Side-chain replacements in a minibinder modelled against a bacterial NusG-like domain

The starting design was a helical minibinder of 67 residues, modelled on a bacterial protein containing a NusG-like N-terminal domain. All structures and changes in binding described here were computed, not measured.

Target sequence: MNQDASREWFAIRTKPQQEQTARLHYQRQGYVVYLPMMRVIVRHARKVEEKLKPFFPGYLFLHLAPLEQNWVAISSTRGALGPIFFGDQYPPVPDWIIADLQAKEDASGAVPLAELQKKGLAPGIAVAVQLDDDTSAQGLFYSFSGQDNVVVLLNFLNRQVKTTLPLDRVKLG

Starting binder sequence: SLEEKKEKKFEQMEKYFEAYSKHKNPKIVKKAKKLLDNFRKIVDKSDDDLEAIKEFIEFFLELGEIQ

Structure prediction before any mutation:
């Protein structure tokens, strides 16, 4: 009972493209919320535009003391799907990871990340995915996986599913 | 020093995942070991630890998807 003074970071899964919604509702409840954003540079024609996208699509972080939390209320927050659960507990994210990520933010609160814009792809960008010869789906780019593969988030039957696919199966769109 | 900071971060990660290396499911043990090995490689090669942070958080989030 005497360990509730220690605050730790916990990862929270959000609904697709509802990271800001979940952030606002957690903040309204009084939670300390970190939603890391990245600056995405979009080039088209003669213009360069900047947009802010979640650094980890579908996730945000809460800083809280875990021993006295109502985890059901955390899971039922609008825009959220609930905390990550593993090994029969809610594993904390090491503090230094969050601190180092925050230290890389610019004055606007965003991390500049040039390398994730290969082939116009960045986390959270809408993509069309060819699953097989007769089946395609829409999803969100999540990350690269090696040189030839990508991880995408597919919206299938109102569920978000992580799928690893060859890069040549993925088109902006 | 920068090298001392890198080793301290790796030691903290080893301690963090120590309980997972004793898990009864051998697939979880393999996954934890692979994540630690990948983390060391990323930290050793990176002058800027942003990519290491990104890879760790992505692997950490993957742990939550093992059921």
């Amino acid at each position: 009972m005497n360990q509730d003074a220690s605050r730790e970071w916990f990862a929270i899964r959000t609904k697709p493209q509802q990271e800001q919604t979940a952030r606002l509702h957690y903040q309204r409840q009084g939670y300390v919320v970190y939603l890391p954003m990245m600056r995405v540079i979009v080039r088209h024609a003669r213009k360069v535009e900047e947009k802010l996208k979640p650094f980890f699509p579908g996730y945000l972080f809460l800083h809280l003391a875990p021993l006295e939390q109502n985890w059901v209320a955390i899971s039922s927050t609008r825009g959220a799907l609930g905390p990550i659960f593993f090994g029969d507990q809610y594993p904390p994210v090491p503090d230094w990871i969050i601190a180092d990520l925050q230290a890389k933010e610019d004055a606007s609160g965003a991390v500049p990340l040039a390398e994730l814009q290969k082939k116009g792809l960045a986390p959270g960008i809408a993509v069309a995915v060819q699953l097989d010869d007769d089946t395609s789906a829409q999803g969100l780019f999540y990350s690269f996986s090696g040189q030839d593969n990508v991880v995408v988030l597919l919206n299938f039957l109102n569920r978000q599913v992580k799928t690893t696919l060859p890069l040549d199966r993925v088109k902006l769109g | 020093s920068l090298e001392e900071k890198k080793e301290k971060k790796f030691e903290q990660m080893e301690k963090y995942f120590e309980a997972y290396s004793k898990h009864k499911n051998p697939k979880i043990v393999k996954k934890a070991k692979k994540l630690l090995d990948n983390f060391r490689k990323i930290v050793d090669k990176s002058d800027d630890d942003l990519e290491a942070i990104k890879e760790f958080i992505e692997f950490f989030l993957e742990l939550g998807e093992i059921q």

The binder met the target mainly through its first and third helices. In the first, Lys9, Gln12 and Met13 gathered around target Trp96, while Tyr16 and Tyr20 reached target Pro92 and Phe86, respectively. The third ran from Leu50, beside target Phe55 and Lys104, to Glu65, which hydrogen-bonded to target Tyr59. Each variant was made from the running best and compared with it. Below, residues belong to the binder unless assigned to the target.

(1) Carrying Leu50 to Asn and Phe56 to Tyr, the design was probably a weaker binder than the running best. Leu50 had rested against target Phe55, Lys104 and Val111, and Phe56 against target Pro94 and Ile97. The variant could not be placed reliably on the target. Both replacements brought polar groups to largely nonpolar surfaces, a plausible cost, though their effects could not be separated.

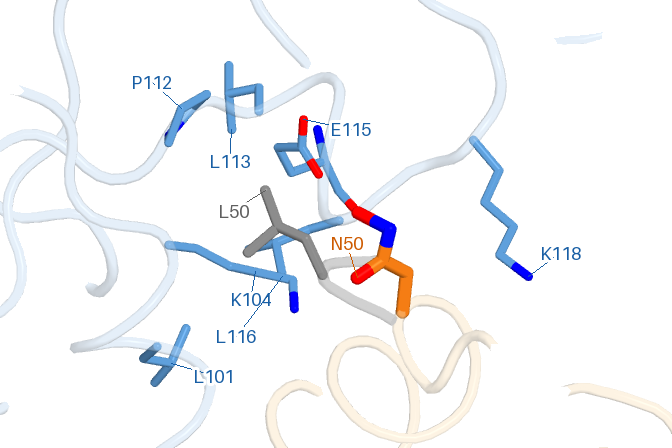
Leu50 to Asn near target Leu101, Lys104 and Leu116, with the old side chain in gray, the new one in orange and target residues in blue. Here and below, any dashes link polar atoms that lie close in one sampled model; the text goes by what most predictions agree on, which may be fewer bonds.

(2) Gly64 to Ala, in the third helix, had a neutral predicted influence on binding and was not kept. Glycine had grazed target Arg13, Ile84 and Phe85, whereas alanine grazed only target Ile84. The methyl group apparently fitted without burying much surface. Glu65 lost its hydrogen bond to target Tyr59 at no evident cost.

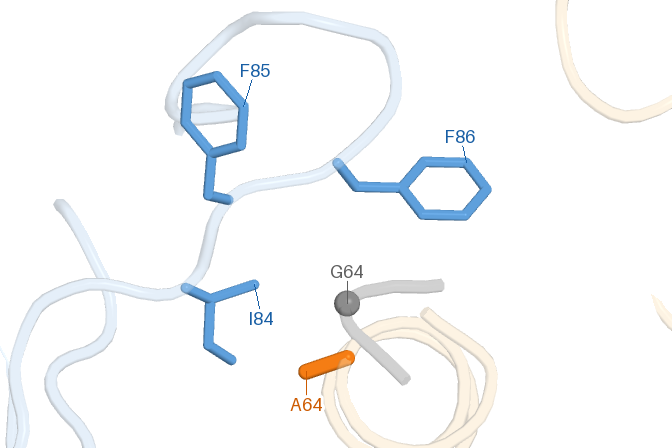
Gly64 to Ala beside target Ile84, Phe85 and Phe86.

(3) With Met13 to Leu and Asp48 to Glu, the modelled interaction was essentially undisturbed, and the running best stood. Leucine preserved methionine's nonpolar contact with target Trp96. Loop residue 48 and neighbouring Asp49 both lost their salt bridges to target Lys104, while Asp49 escaped the like charge of target Asp100. These electrostatic changes may have been small or mutually offsetting.

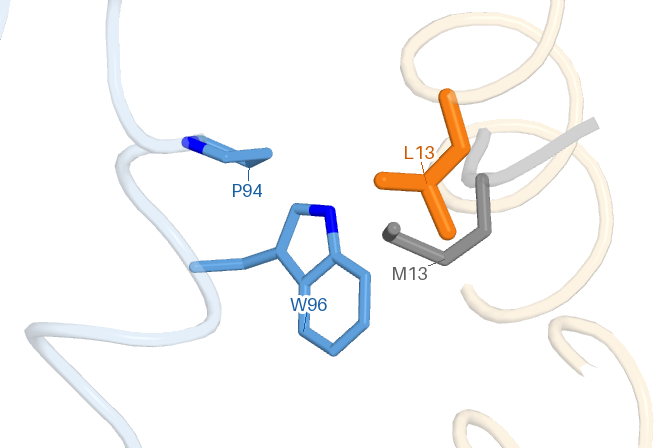
Met13 to Leu near target Pro94 and Trp96.

(4) The Glu65 to Trp replacement left predicted affinity about the same and was not adopted. Tryptophan maintained a hydrogen bond to target Tyr59 and also lay against target Arg13. Elsewhere, Leu61 reached target Phe61, and Phe39 left target Trp96. This end of the third helix seemed to accommodate a large ring without profiting from it.

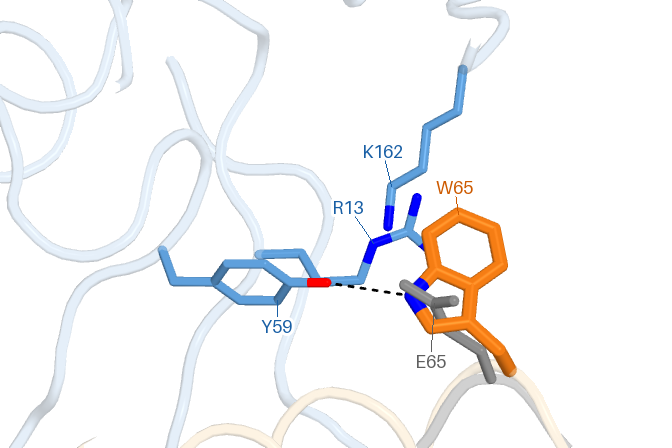
Glu65 to Trp among target Arg13, Tyr59 and Lys162.

(5) Carrying Glu62 to Arg, the design was probably a stronger binder, and it became the running best. The glutamate had made no persistent target contact, and the arginine lay near the like charge of target Lys162, so local contacts did not explain the gain. The effect may have been indirect: Tyr20 moved from target Phe86 to target Gln89 and Pro92, and His23 reached target Gly87.

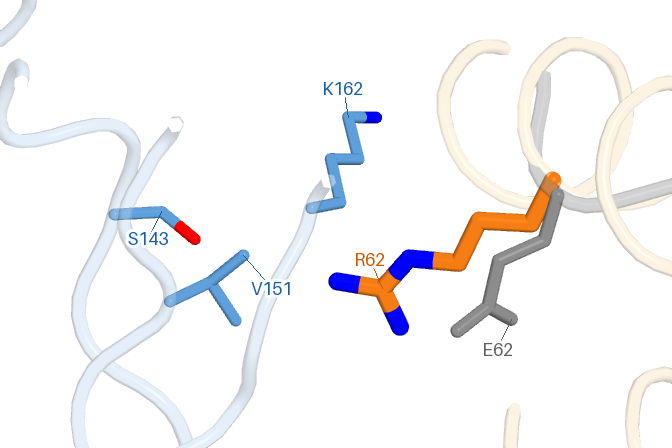
Glu62 to Arg with target Ser143, Val151 and Lys162.

(6) Lys8 to Arg together with Asp47 to Ser strongly favored predicted binding, and both were carried forward. Unlike the lysine, Arg8 lay against target Trp96, an arrangement suited to a flat guanidinium group and an aromatic ring. Loop residue 47 had no lasting target contact in either form. The binder repositioned, bringing Tyr16 and Tyr20 onto target Phe86 and Gln12 onto target Pro94, while Lys9 lost its salt bridge to target Asp100. Neither replacement could be credited alone.

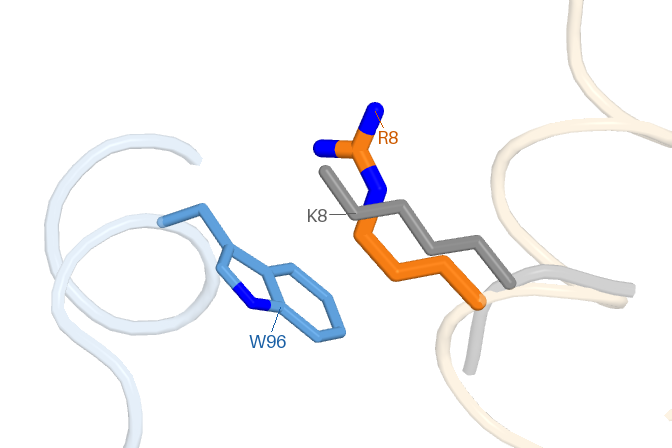
Lys8 to Arg beside target Trp96, with the old binder laid onto the new pose.

(7) Due to Ala19 to Leu, the modelled interaction was undermined, and the variant was discarded. This first-helix position stayed peripheral, brushing target Gly87 before and target Gln89 after. However, the binder moved, and both Tyr16 and Tyr20 left target Phe86, which His23 touched instead. The extra bulk may have displaced the tyrosines while contributing little itself.

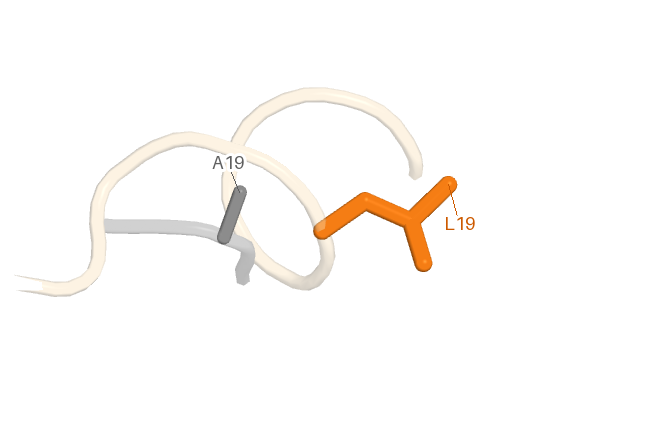
Ala19 to Leu, with the old binder laid onto the new pose and no target residue near enough to be drawn.

(8) The Tyr20 to Phe replacement severely compromised predicted affinity and was rejected. The ring still met target Phe86 and now also target Gly87, but the binder settled differently: Tyr16 lost target Phe86, and Phe60 lost target Ile84 and Phe86. Only a hydroxyl had been removed. It may have helped set the binder's position, although no hydrogen bond to the target was seen that would explain this.

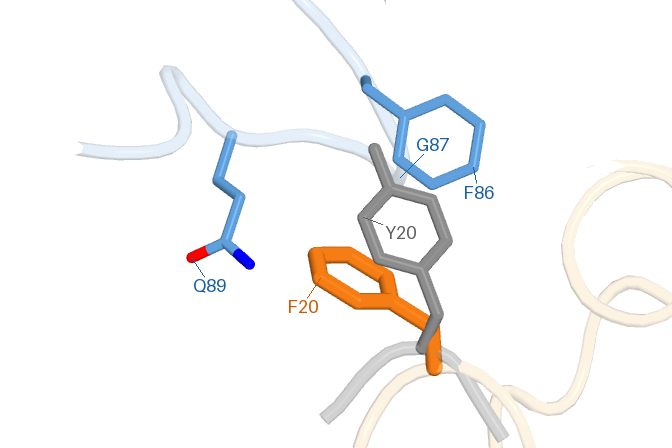
Tyr20 to Phe near target Phe86, Gly87 and Gln89, with the old binder laid onto the new pose.

(9) Carrying Asp49 to Leu, the design was probably a much weaker binder than the running best, which was retained. Asp49 had formed a salt bridge with target Lys104, close to target Asp100; leucine made no sustained contact. As the binder moved, Arg8, Lys9 and Tyr16 left target Trp96, Ile97 and Phe86, respectively. Since variant 3 had lost the same salt bridge harmlessly, the wider displacement seemed the likelier cause.

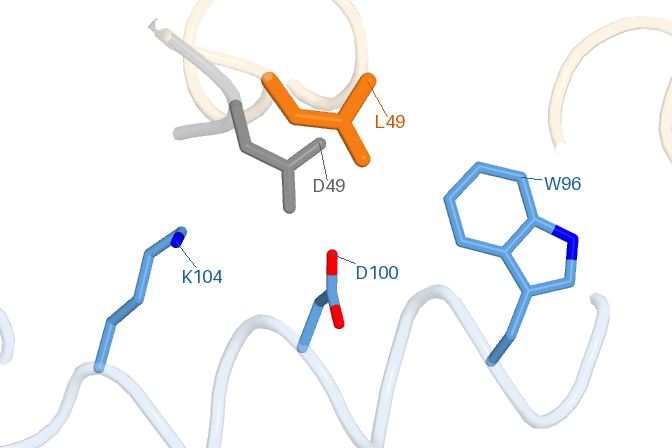
Asp49 to Leu with target Trp96, Asp100 and Lys104.

(10) Lys54 to Thr, within the third helix, disfavored predicted binding and was not kept. Lysine had lain along target Phe55; threonine touched both target Phe55 and Phe56, but Leu50 lost target Val111. A short, beta-branched side chain suits a helix less well than lysine and may have disturbed the neighbouring turn.

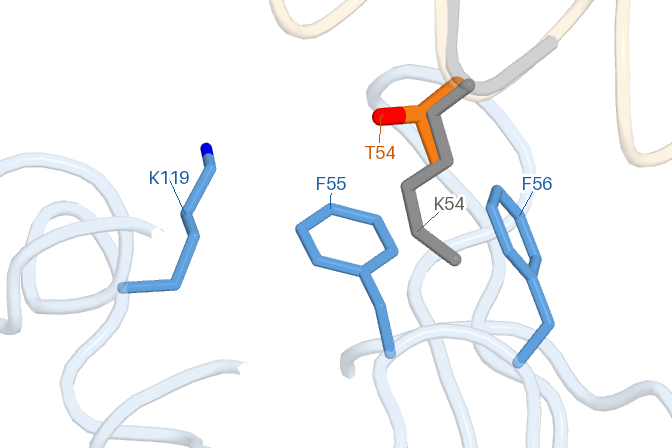
Lys54 to Thr near target Phe55, Phe56 and Lys119.

(11) Due to Ile57 to Arg and Glu65 to Arg, the modelled interaction was badly undermined, and both were dropped. Ile57 had sat against target Phe56 and Ile97. The binder now adopted another orientation, with Arg57 against target Met38, Phe55 and Phe56 and hydrogen-bonded to the backbone of target Phe55. Residue 65 no longer bonded to target Tyr59. Because that bond had seemed dispensable in variant 2, a charge at the nonpolar site of Ile57 was the more likely, though unisolated, cause.

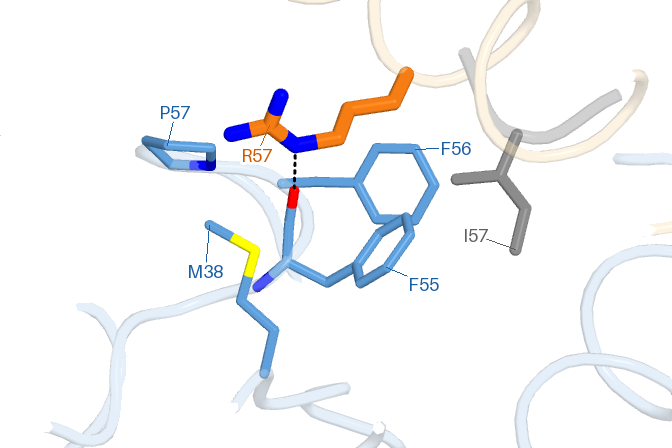
Ile57 to Arg among target Met38, Phe55, Phe56 and Pro57, with the old binder laid onto the new pose.

(12) The Leu50 to Asn and Leu61 to Gly replacements sharply reduced predicted affinity and were rejected. Leu50 had covered target Phe55, Lys104 and Val111, and Leu61 target Phe56 and Tyr59. As in variant 1, which shared Asn50, no dependable arrangement of the complex emerged. Nonpolar anchors near both ends of the third helix were gone, and glycine may also have loosened the helix.

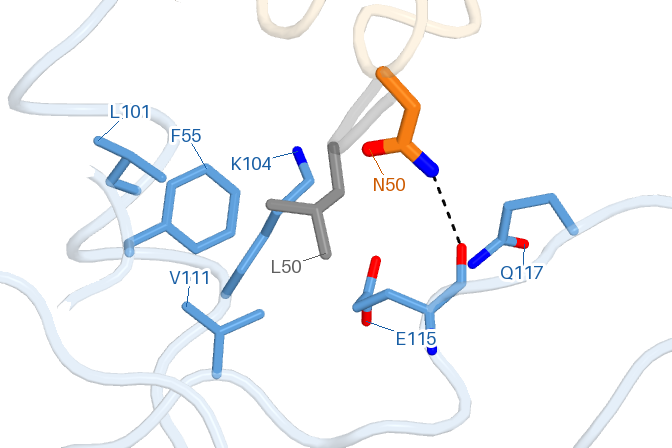
Leu50 to Asn near target Phe55, Leu101, Lys104 and Val111.

(13) Carrying Tyr20 to Lys and Glu51 to Trp, the design was probably a far weaker binder, and the running best remained. Lys20 only brushed target Gln89, leaving the tyrosine's contact with target Phe86 unreplaced. Trp51 reached target Lys119, where glutamate had made no regular contact. The binder moved and Phe60 lost target Ala11, Ile84 and Phe86, suggesting that a peripheral gain could not offset disruption at the centre.

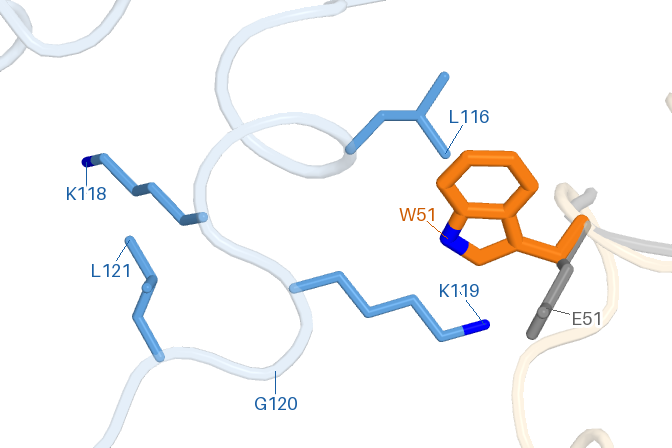
Glu51 to Trp near target Leu116, Lys118, Lys119 and Leu121.

(14) Tyr20 to Lys combined with Gly64 to Tyr strongly disfavored predicted binding, and neither was retained. Lys20 gave up target Phe86 for a salt bridge with target Glu8. Tyr64 pressed against target Ile84, Phe86 and Pro91, a surface that glycine had at most skimmed. The first helix slid, taking Arg8 off target Trp96 and Lys9 off target Ile97. The new tyrosine either failed to compensate for the old one or added crowding of its own.

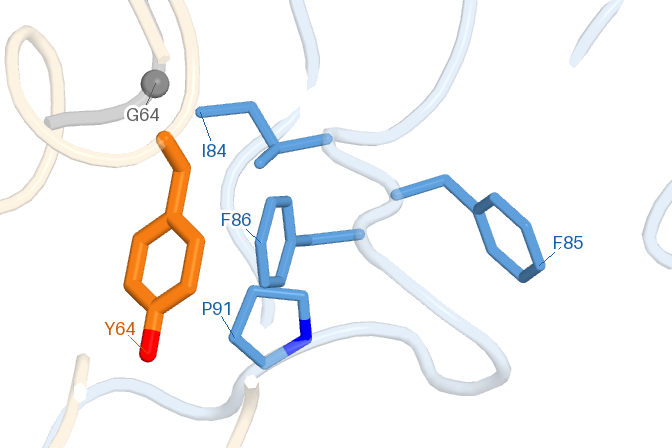
Gly64 to Tyr against target Ile84, Phe85, Phe86 and Pro91.

(15) Due to Phe39 to Ile and Arg62 to Ala, the modelled interaction was greatly undermined, and the variant was set aside. Neither position engaged the target consistently before or after, so direct contacts offered no explanation. The binder nevertheless moved, and Phe60 again lost target Ala11, Ile84 and Phe86. Altered packing around the second helix, removal of the arginine gained in variant 5, or both may have been responsible.

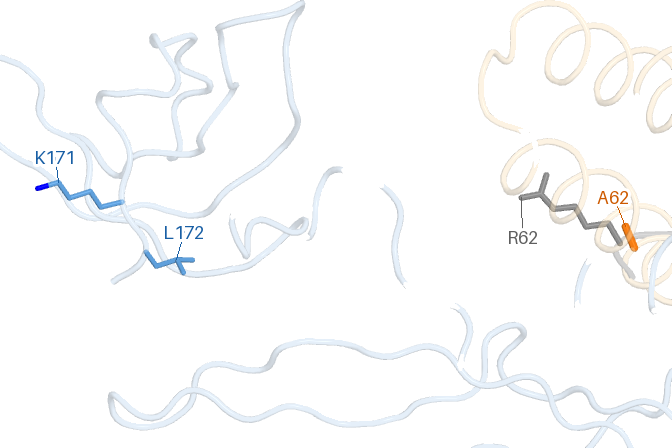
Arg62 to Ala with target Lys171 and Leu172.

(16) The Leu61 to Gln replacement heavily compromised predicted affinity and was discarded. Glutamine kept leucine's contact with target Tyr59 but not with target Phe56. The displaced binder approached target Leu116 and Lys119, while its first helix lost contacts with target Trp96, Ile97 and Phe86. Consistent with variant 12, this aromatic patch appeared to need a substantial nonpolar partner.

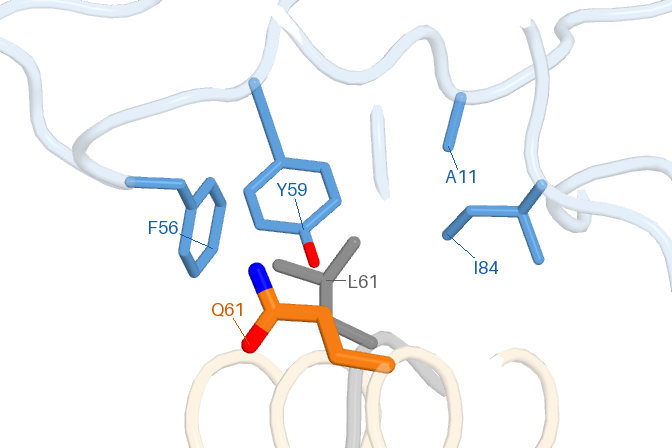
Leu61 to Gln among target Ala11, Phe56, Tyr59 and Ile84.

(17) Carrying Lys9 to Met, the design was probably a stronger binder, and it became the running best. Both side chains lay against target Trp96 and Ile97, but methionine did so without a charge, which presumably suited this nonpolar surface. Lys5 now touched target Trp96 and formed a salt bridge with target Asp100, and Tyr16 reached target Pro91. Ile53 lost target Ile97 and Lys104.

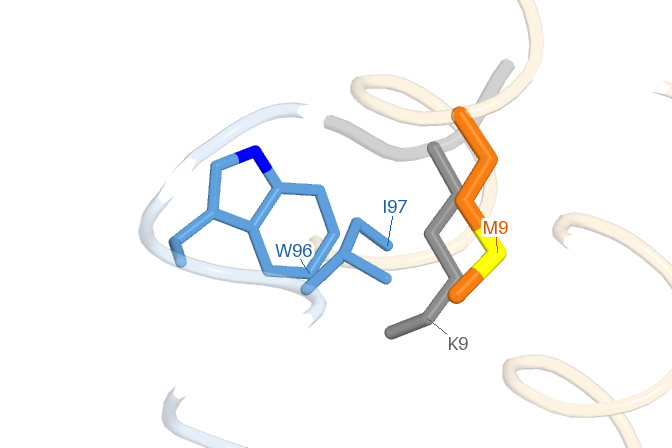
Lys9 to Met against target Trp96 and Ile97.

(18) Lys5 to Leu together with Arg8 to Lys had a neutral predicted influence on binding and was not adopted. Both first-helix positions still contacted target Trp96, although the salt bridge from residue 5 to target Asp100 disappeared. Covering the tryptophan seemed to matter more than the exact side chains, which cautioned against attributing the gain in variant 6 to arginine alone.

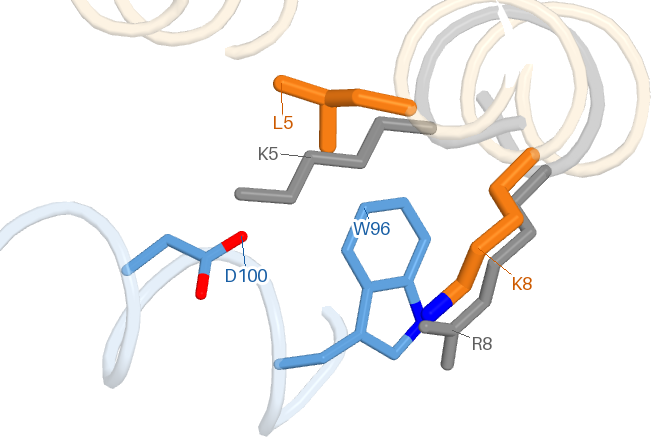
Lys5 to Leu and Arg8 to Lys near target Trp96 and Asp100.

The best design overall was variant 17, which carried Lys8 to Arg, Lys9 to Met, Asp47 to Ser and Glu62 to Arg. It was predicted to bind far better than the starting design, and its interface was modelled with confidence.

Final binder sequence: SLEEKKERMFEQMEKYFEAYSKHKNPKIVKKAKKLLDNFRKIVDKSSDDLEAIKEFIEFFLRLGEIQ

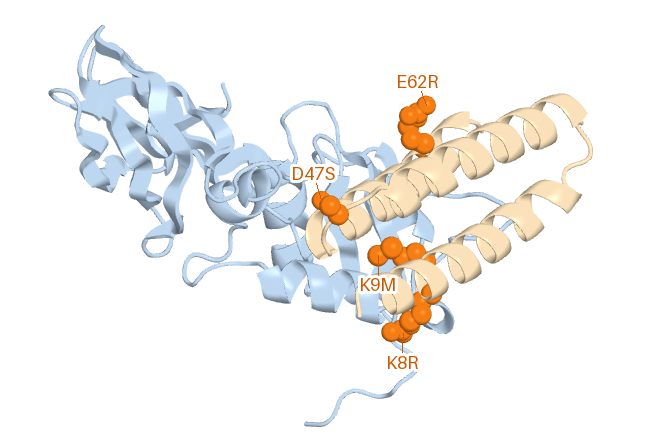
The whole final complex, with the target in pale blue, the binder in pale orange and side chains that differ from the start as orange spheres.

For this target, the predictions favored broad coverage of a nonpolar, aromatic-rich surface. Around target Trp96 and Ile97, they preferred methionine to lysine at position 9 and accepted long side chains, charged or otherwise, at the flanking positions 5 and 8. Target Phe86 was covered by Tyr16, Tyr20, Phe60 and Leu63, and even phenylalanine did not substitute for Tyr20. Along the third helix, the predictions favored nonpolar residues at Leu50, Phe56, Ile57 and Leu61, facing target residues that included Phe56, Tyr59, Pro94, Ile97 and Val111. Of these binder positions, only Leu61 was tested alone.

The predictions also favored keeping Asp49, Lys54 and Arg62, although the last acted in no obvious direct way. They disfavored polar or charged replacements at the third-helix anchors and added bulk at Ala19. New contacts at the rim, salt bridges included, did not compensate when the binder slipped from its seat on target Phe86 or Trp96.